# Side-chain replacements in a minibinder against FlgD

The target is the basal-body rod modification protein FlgD from Planctomycetota, possibly a single domain of it.

Target sequence: MSAVDSLSNTPSTAGFSASQSGFSAMTSDDFAKIIFTELTKQDPLSPSDTNALIQQISGIRSIQSNLDLTSKLESLVSQNEFAGAATLIGKQATGLSAEGSRVSGLVKSVSNSREGAVLSLEGGGTLLFSALEKVEPAPAEDSGGEP

Starting binder, 68 residues: SSELERVKAEARVLNAESYKDIASAREYLDKIEKSPAGDDKKVRDGIAEIRTFLAEAEKNNEKQEKLI

The predicted pose of the binder on its target:
Amino acid sequence: MSAVDSLSNTPSTAGFSASQSGFSAMTSDDFAKIIFTELTKQDPLSPSDTNALIQQISGIRSIQSNLDLTSKLESLVSQNEFAGAATLIGKQATGLSAEGSRVSGLVKSVSNSREGAVLSLEGGGTLLFSALEKVEPAPAEDSGGEP
Amino acid sequence: SSELERVKAEARVLNAESYKDIASAREYLDKIEKSPAGDDKKVRDGIAEIRTFLAEAEKNNEKQEKLI
């Protein structure tokens, strides 16, 4: 079925599919066809009703565009957080753990998680970058030389 | 970076527009549902699908607010 193969390769729902897979992925055209087709079975639309429907289709397209933007925004925020958190490797960080207790330690590494960038502290604790309260230079060993 | 700030600025505009568009769509669906067309099962099913999409969009707007 070559037409079916073409449709299976169609970028339908492309504006939603990556971030919205748990619910309906619908284009503004599909939205309009469902409502417009069923309404016109009852009686013809007046010009003012047609204009109202057209405005709703435009609004749905704007909503779809915003869904796409959210996926891009999530990616950019995550990259920015990770880059920022990575600059903390080797510094002393203090903040609230997921359990609500304050932890402090030298940042050994940074990783990504669903909740954002995670700082792994020397001594074993972890700290979300978003829960960070304080960053200080690593405690220096006494070098005797540099202010 | 400037790319992140540009996308945040765009998102603030589209977020506000999306809430307005969701509210407008809900009013439009309520009007259809109260009309004789709302007695048709296919119309009710279509309205339910659209309401599900609008609820997803509203949750997306709330998520977006935390990012911008």
């Amino acid at each position: 079925m070559s037409a079916v193969d073409s449709l299976s390769n169609t970028p339908s729902t492309a504006g939603f599919s990556a971030s919205q897979s748990g619910f309906s992925a619908m284009t503004s055209d599909d939205f309009a066809k469902i409502i417009f087709t069923e309404l016109t079975k009852q009686d013809p639309l007046s010009p003012s009703d047609t204009n109202a429907l057209i405005q709703q289709i435009s609004g749905i397209r704007s909503i779809q565009s915003n869904l796409d933007l959210t996926s891009k925004l999530e990616s950019l925020v995550s990259q920015n957080e990770f880059a920022g958190a990575a600059t903390l490797i080797g510094k002393q960080a203090t903040g609230l753990s997921a359990e609500g207790s304050r932890v402090s330690g030298l940042v050994k590494s940074v990783s990504n998680s669903r909740e954002g960038a995670v700082l792994s502290l020397e001594g074993g604790g972890t700290l979300l970058f978003s829960a960070l309260e304080k960053v200080e230079p690593a405690p220096a060993e006494d070098s005797g030389g540099e202010p | 970076s400037s790319e992140l700030e540009r996308v945040k600025a765009e998102a603030r505009v589209l977020n506000a527009e999306s809430y307005k568009d969701i509210a407008s769509a809900r009013e439009y669906l309520d009007k259809i549902e109260k009309s004789p067309a709302g007695d048709d099962k296919k119309v009710r099913d279509g309205i339910a699908e659209i309401r599900t999409f609008l609820a997803e969009a509203e949750k997306n707007n709330e998520k977006q607010e935390k990012l911008i």

The site is mostly helical. Target L69, L73, L76 and V77 form a hydrophobic strip at one end, and target F31, I34, I35 and L39 a patch at the other. Between them, the target mixes nonpolar I60 and I63 with polar Q56 and N66. The binder lays two helices, joined by a loop, along this surface.

All structures and effects described here are computed rather than measured. Each trial modifies the parent, the best design so far. Residues belong to the binder unless identified as the target's.

## Trial 1: S18Y and G46Y

S18, in helix 1, grazes target I63 and N66, and G46, in helix 2, grazes target I34 and I35. With both replaced by tyrosine, binding is expected to decrease, so the parent stays.

Y18 hydrogen-bonds to the backbone of target S62 and rests against target N66. Y46 meets target I34, I35 and E38, while K42 loses target E38. The rings may be awkward to accommodate, but the contacts do not explain the loss.

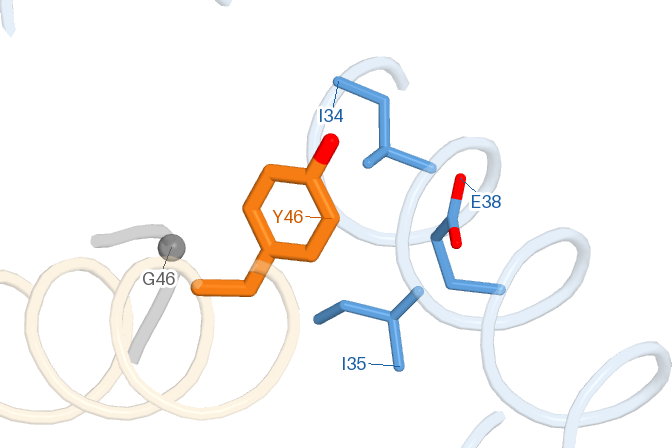
G46Y beside target I34, I35 and E38, with the old side chain gray, the new one orange and target residues blue. Each close-up shows one of several predicted models, with close polar atoms joined by dashes; some don't hold up in repeat predictions, and the text doesn't count them.

## Trial 2: V7W and N60W

V7 sits among target L69, K72, L73 and L76. N60 lies against target L67 and hydrogen-bonds to target T70. There is reason to expect that tryptophan at both positions makes binding much weaker. The parent is retained.

The variant has no reliable placement on the target. Probably one or both indole rings are too large for the space.

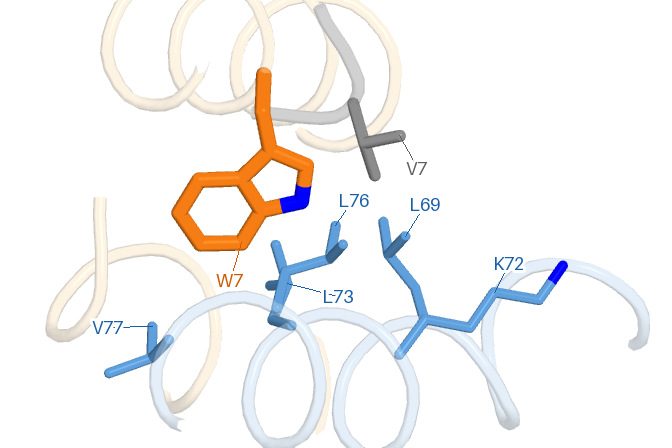
V7W among target L69, K72, L73, L76 and V77.

## Trial 3: A37V and I47V

Loop residue A37 lightly touches target L39 and Q42, and I47 just reaches target I35. Modelling the two valines suggests essentially unchanged binding, and neither is kept.

V37 settles against target L39 and Q42, while V47 remains marginal. Extra packing at the loop seems to be worth little here.

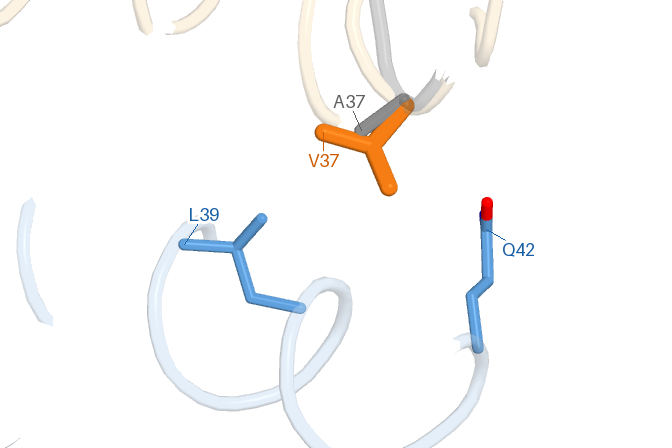
A37V beside target L39 and Q42.

## Trial 4: A25L and E49D

A25, in helix 1, makes a backbone hydrogen bond to target Q56, and E49 grazes target I34. Once both replacements are made, binding is expected to increase. This variant becomes the parent.

L25 keeps the hydrogen bond and packs against target F31, Q56 and I60. Nearby, Y28 trades target A52 for F31. D49 has no steady contact, so burial of hydrophobic surface by leucine is the likelier cause, although the replacements are not separated.

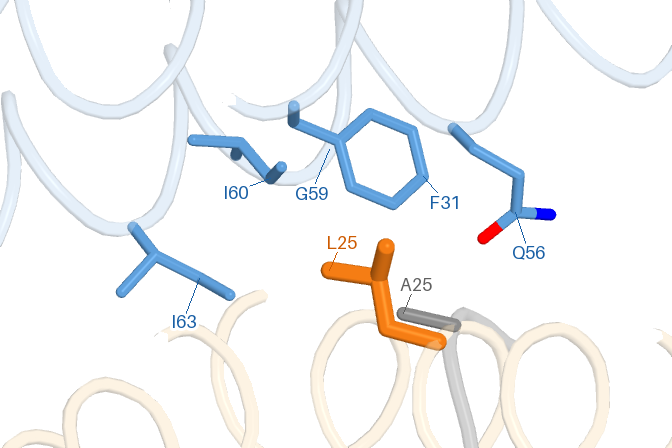
A25L with target F31, Q56, G59, I60 and I63.

## Trial 5: L4A

L4, near the start of helix 1, rests on target L76 and N80. There is reason to expect that alanine makes binding weaker, so leucine stays.

A4 makes no lasting contact, and E3 loses target L76. A methyl group appears too short to cover this end of the strip, and gains elsewhere, including a hydrogen bond from N15 to target N66, do not compensate.

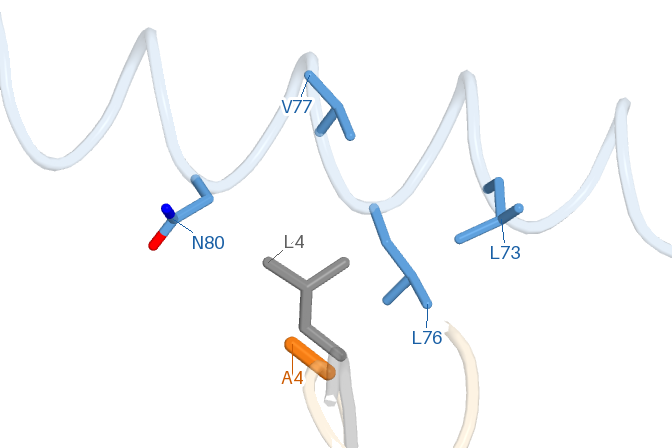
L4A facing target L73, L76, V77 and N80.

## Trial 6: R6K

R6 places its positive charge close to target K72. Modelling lysine here suggests about the same binding, and the parent stands.

K6 has no steady partner on the target. The replacement conserves charge, and any relief of repulsion is apparently too small to matter.

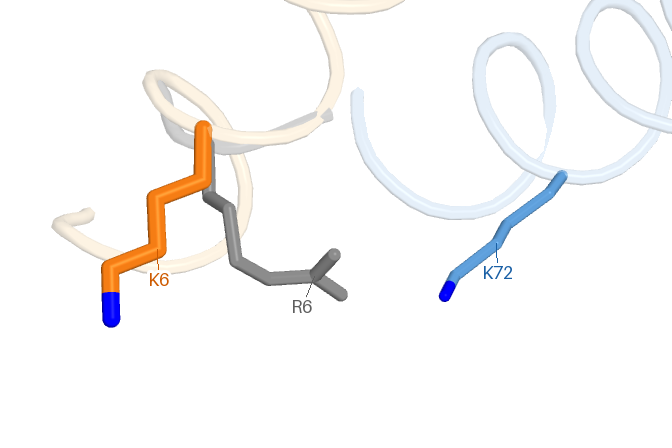
R6K near target K72.

## Trial 7: L4Q, E10P, N15R and A57S

L4 contacts target L76 and N80, and E10 contacts target L69. N15 grazes target N66, and A57 grazes target I63 and L67. With all four replaced, binding is expected to fall sharply. None is carried forward.

No dependable complex emerges. Proline lacks the amide hydrogen that helical hydrogen bonding needs, so P10 may disrupt helix 1, while Q4 removes a hydrophobic side chain. Their separate effects are unknown.

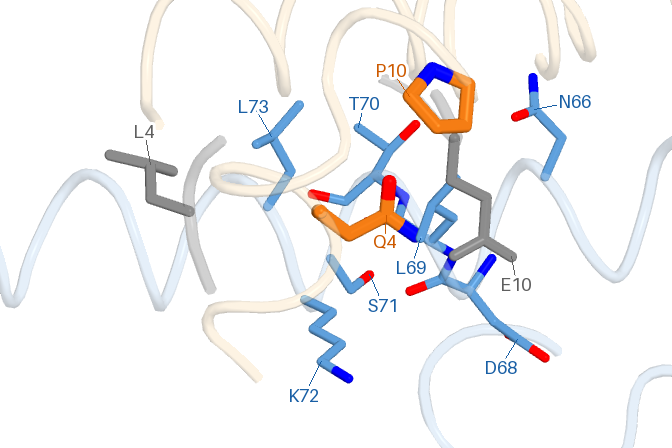
L4Q and E10P, with the variant laid onto the parent's pose, near target N66, L69, K72 and L73.

## Trial 8: S18F and D21E

S18 lies just within reach of target I63 and N66. D21 packs against target G59 and I63 and hydrogen-bonds to target S62. There is reason to expect much weaker binding from this pair, so the parent remains.

The binder's position becomes uncertain. Both replacements add bulk where the helices probably run close together. Both variants with a ring at position 18 fare poorly, though neither tests it alone.

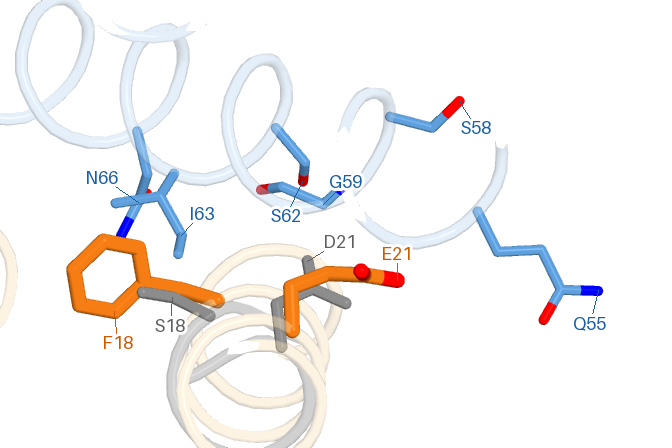
S18F and D21E, with the variant laid onto the parent's pose, beside target G59, S62, I63 and N66.

## Trial 9: E3I, L4P, E56V and Q64R

E3 and L4 both touch target L76, and L4 also meets target N80. E56 has no steady contact, while Q64 hydrogen-bonds to target N66 and T70. Modelling the set suggests far poorer binding, and it is discarded.

The variant finds no convincing bound arrangement. Proline may disturb the start of helix 1, and arginine may be too long for the site of Q64.

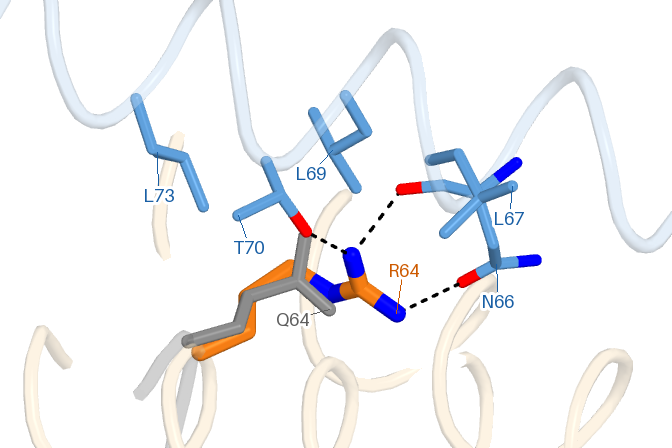
Q64R with target N66, L67, L69, T70 and L73.

## Trial 10: E3D, I22V, Y28H and P36L

E3 contacts target L76, I22 contacts target I63, and Y28 covers target F31, I35 and Q56. Loop residue P36 grazes target Q42. Once all four change, binding is expected to decrease greatly. The parent is kept.

The binder shifts. D3 loses contact, V22 moves to target I60 and L36 meets target L39. H28 touches target L53 and hydrogen-bonds to target Q56, but leaves target F31 and I35. Losing that hydrophobic packing plausibly contributes.

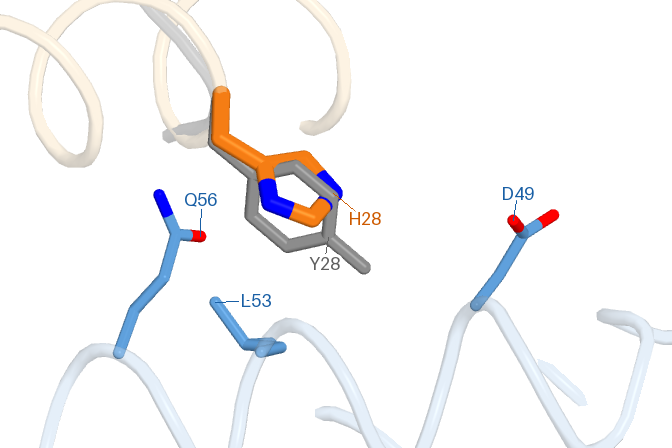
Y28H, with the parent laid onto the new pose, near target D49, L53 and Q56.

## Trial 11: K8R and S24N

In helix 1, K8 skims target L73 and S24 hydrogen-bonds to target Q56. There is reason to expect that these replacements make binding neither stronger nor weaker, and they are not adopted.

R8 only brushes target L73 and V77, and N24 gives up the hydrogen bond. That bond may be worth little, as is common when water can substitute.

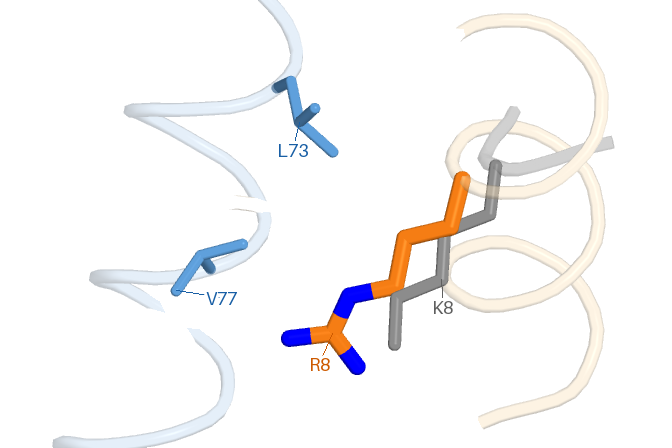
K8R beside target L73 and V77.

## Trial 12: I50W

I50, in helix 2, packs against target F31. Modelling tryptophan here suggests roughly unchanged binding, so the parent keeps isoleucine.

W50 spreads across target T27, S28, F31 and I60, but Y28 loses target F31. The gain and loss may cancel.

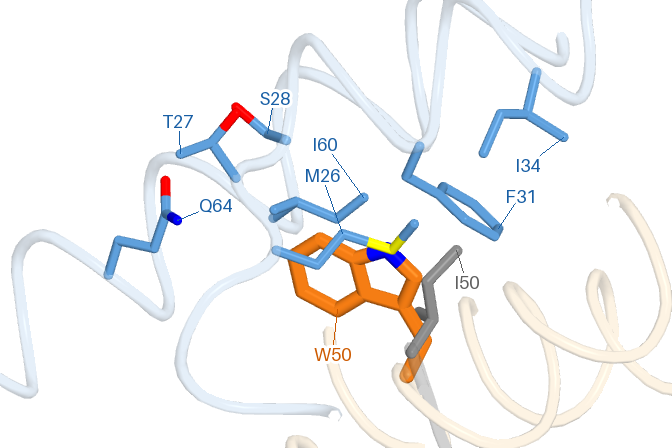
I50W among target T27, S28, F31 and I60.

## Trial 13: A37I and L67K

A37 touches target E38, and L67, at the end of helix 2, lies on target L73 and E74. With both replaced, binding is expected to drop steeply. The parent stays.

The binder adopts a different pose, in which I37 meets target L39 and Q42 and K67 hydrogen-bonds to target S71. Since the similar valine is tolerated at position 37, placing a charge against the hydrophobic strip is the more probable cause.

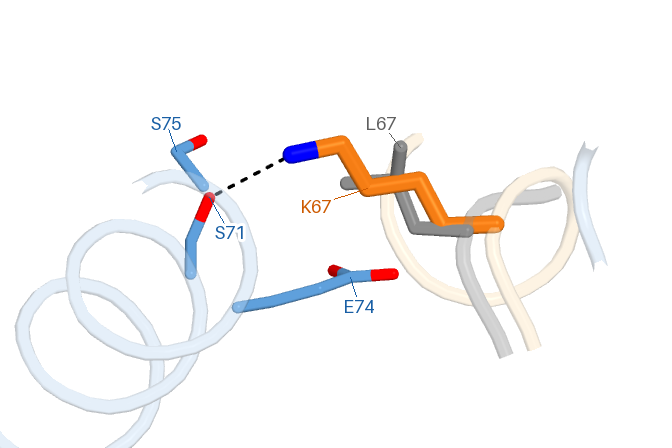
L67K, with the parent laid onto the new pose, near target S71, E74 and S75.

## Trial 14: L14Q, D40S, I50W and Q64S

L14 rests on target N66 and L69, and loop residue D40 forms a salt bridge with target K41. I50 touches target F31, and Q64 hydrogen-bonds to target N66 and T70. There is reason to expect that this combination makes binding stronger. All four replacements pass into the new parent.

Q14 retains target L69, S40 meets target E38, W50 covers target S28, F31 and I60, and S64 sits against target T70. N15 gains hydrogen bonding to target N66, and I32 reaches target L39. Because I50W alone is neutral, the gain presumably needs at least one other replacement. Perhaps S40 helps by removing negative charge near target E38, or the smaller S64 leaves target N66 available to N15.

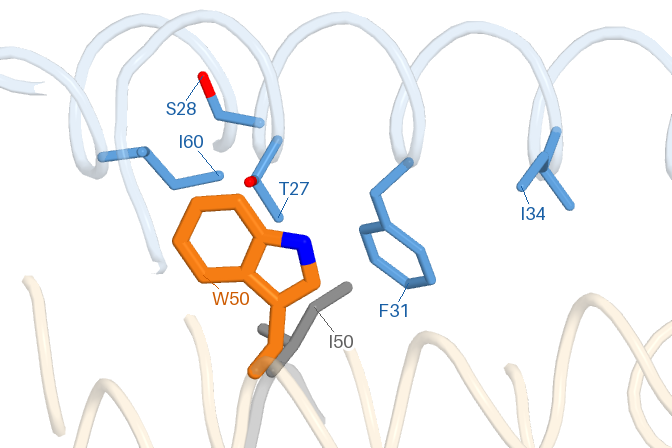
I50W with target T27, S28, F31, I34 and I60.

## Trial 15: G46L

G46 has no side chain and scarcely reaches target F31. Modelling leucine here suggests better binding, and this variant becomes the parent.

L46 packs against target F31, I34 and I35. L25 and Y28 both regain target F31, and Y28 adds target I35. Leucine probably fills a gap in this hydrophobic cluster, and it also favors a helix more than glycine does. The tyrosine of trial 1 may fit less well, or that loss may stem from S18Y.

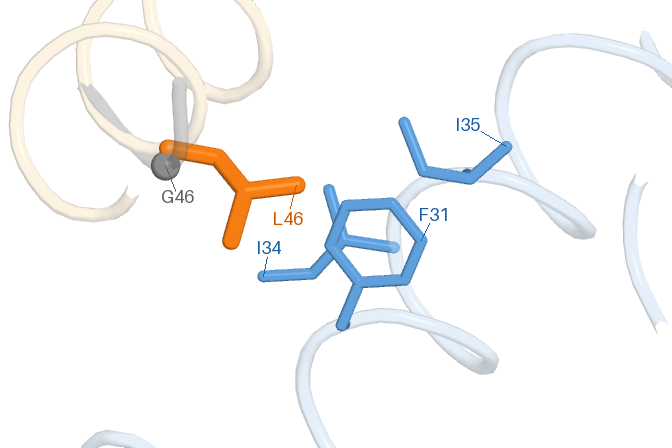
G46L facing target F31, I34 and I35.

## Trial 16: L25Q and W50I

L25 contacts target F31, Q56 and I60, while W50 covers target M26, T27, F31 and I60. Once both are replaced, binding is expected to decrease, so the parent is retained.

Q25 hydrogen-bonds to target Q56 and still touches target I60, but leaves target F31. I50 holds only target F31, and F53 and E56 lose target M26 and F23, respectively. Added polar bonding apparently fails to repay the lost packing, though either replacement could be responsible.

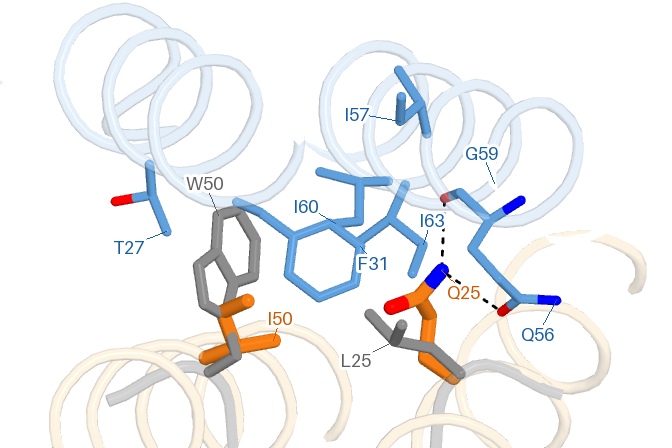
L25Q and W50I with target T27, F31, Q56 and I60.

## Trial 17: E3W and Y28M

E3 forms a salt bridge with target K72 and touches target L76. Y28 spans target F31, I35, A52, L53 and Q56. There is reason to expect that this pair makes binding much weaker. Neither is kept.

W3 keeps target L76 but cannot form the salt bridge. M28 reaches only target Q56, and L25 loses both target F31 and its hydrogen bond to target Q56. Flexible methionine seems a poor substitute for a broad ring, although E3W may share the cost.

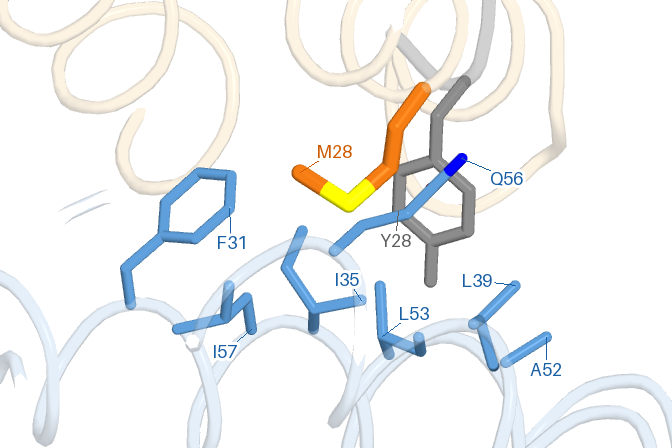
Y28M among target F31, I35, A52, L53 and Q56.

## Trial 18: Y28N

Y28, which links target F31 and I35 with target A52, L53 and Q56, is now replaced alone. Modelling asparagine suggests far poorer binding, and tyrosine stays.

N28 touches only target Q56. L25 suffers the same losses as in trial 17, and I32 leaves target L39. A new salt bridge from K42 to target E38 does not compensate. The tyrosine appears both to cover the target and to support its neighbors' contacts, which fits the histidine and methionine variants too.

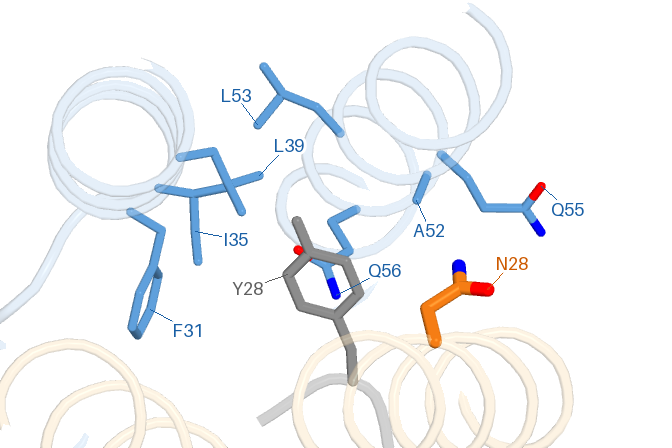
Y28N among target F31, I35, A52, L53 and Q56.

## The resulting design

The best design is that of trial 15, carrying L14Q, A25L, D40S, G46L, E49D, I50W and Q64S. It is predicted to bind far better than the starting binder, and its interface is modelled with confidence.

Final sequence: SSELERVKAEARVQNAESYKDIASLREYLDKIEKSPAGDSKKVRDLIADWRTFLAEAEKNNEKSEKLI

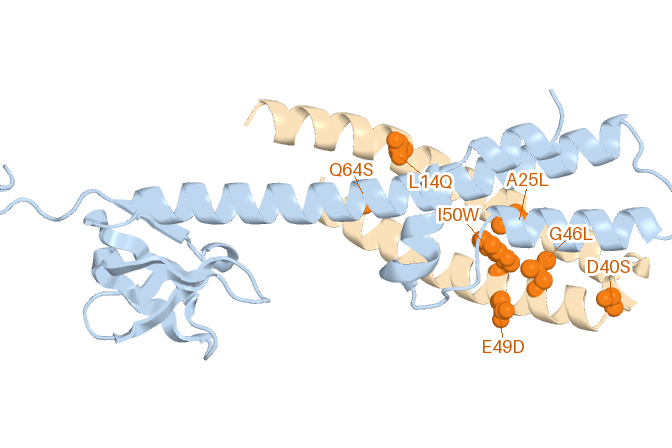
The whole final complex, with the target pale blue, the binder pale orange and side chains that differ from the start as orange spheres.

## What the target asks of a binder

The predictions favor a hydrophobic cluster around target F31, I34, I35 and I60. Single replacements support tyrosine at binder position 28 and leucine at 46. Leucine at 25 and tryptophan at 50 complete the cluster, though their benefit appears only in combinations.

Along the strip from target L69 to V77, the predictions favor medium-sized aliphatic side chains: L4 most clearly, and probably V7 and L67. In the middle, the favored design uses compact polar residues, with N15, D21, N60 and N61 hydrogen-bonding among target S62, N66 and T70.

The clearest changes to avoid are shrinking Y28 or L4. Combined replacements also argue against proline in helix 1, large rings at 7, 18 or 60, and lysine at 67. Added contact alone is not enough: predicted binding tends to improve when a side chain fills open hydrophobic space while preserving the packing around it.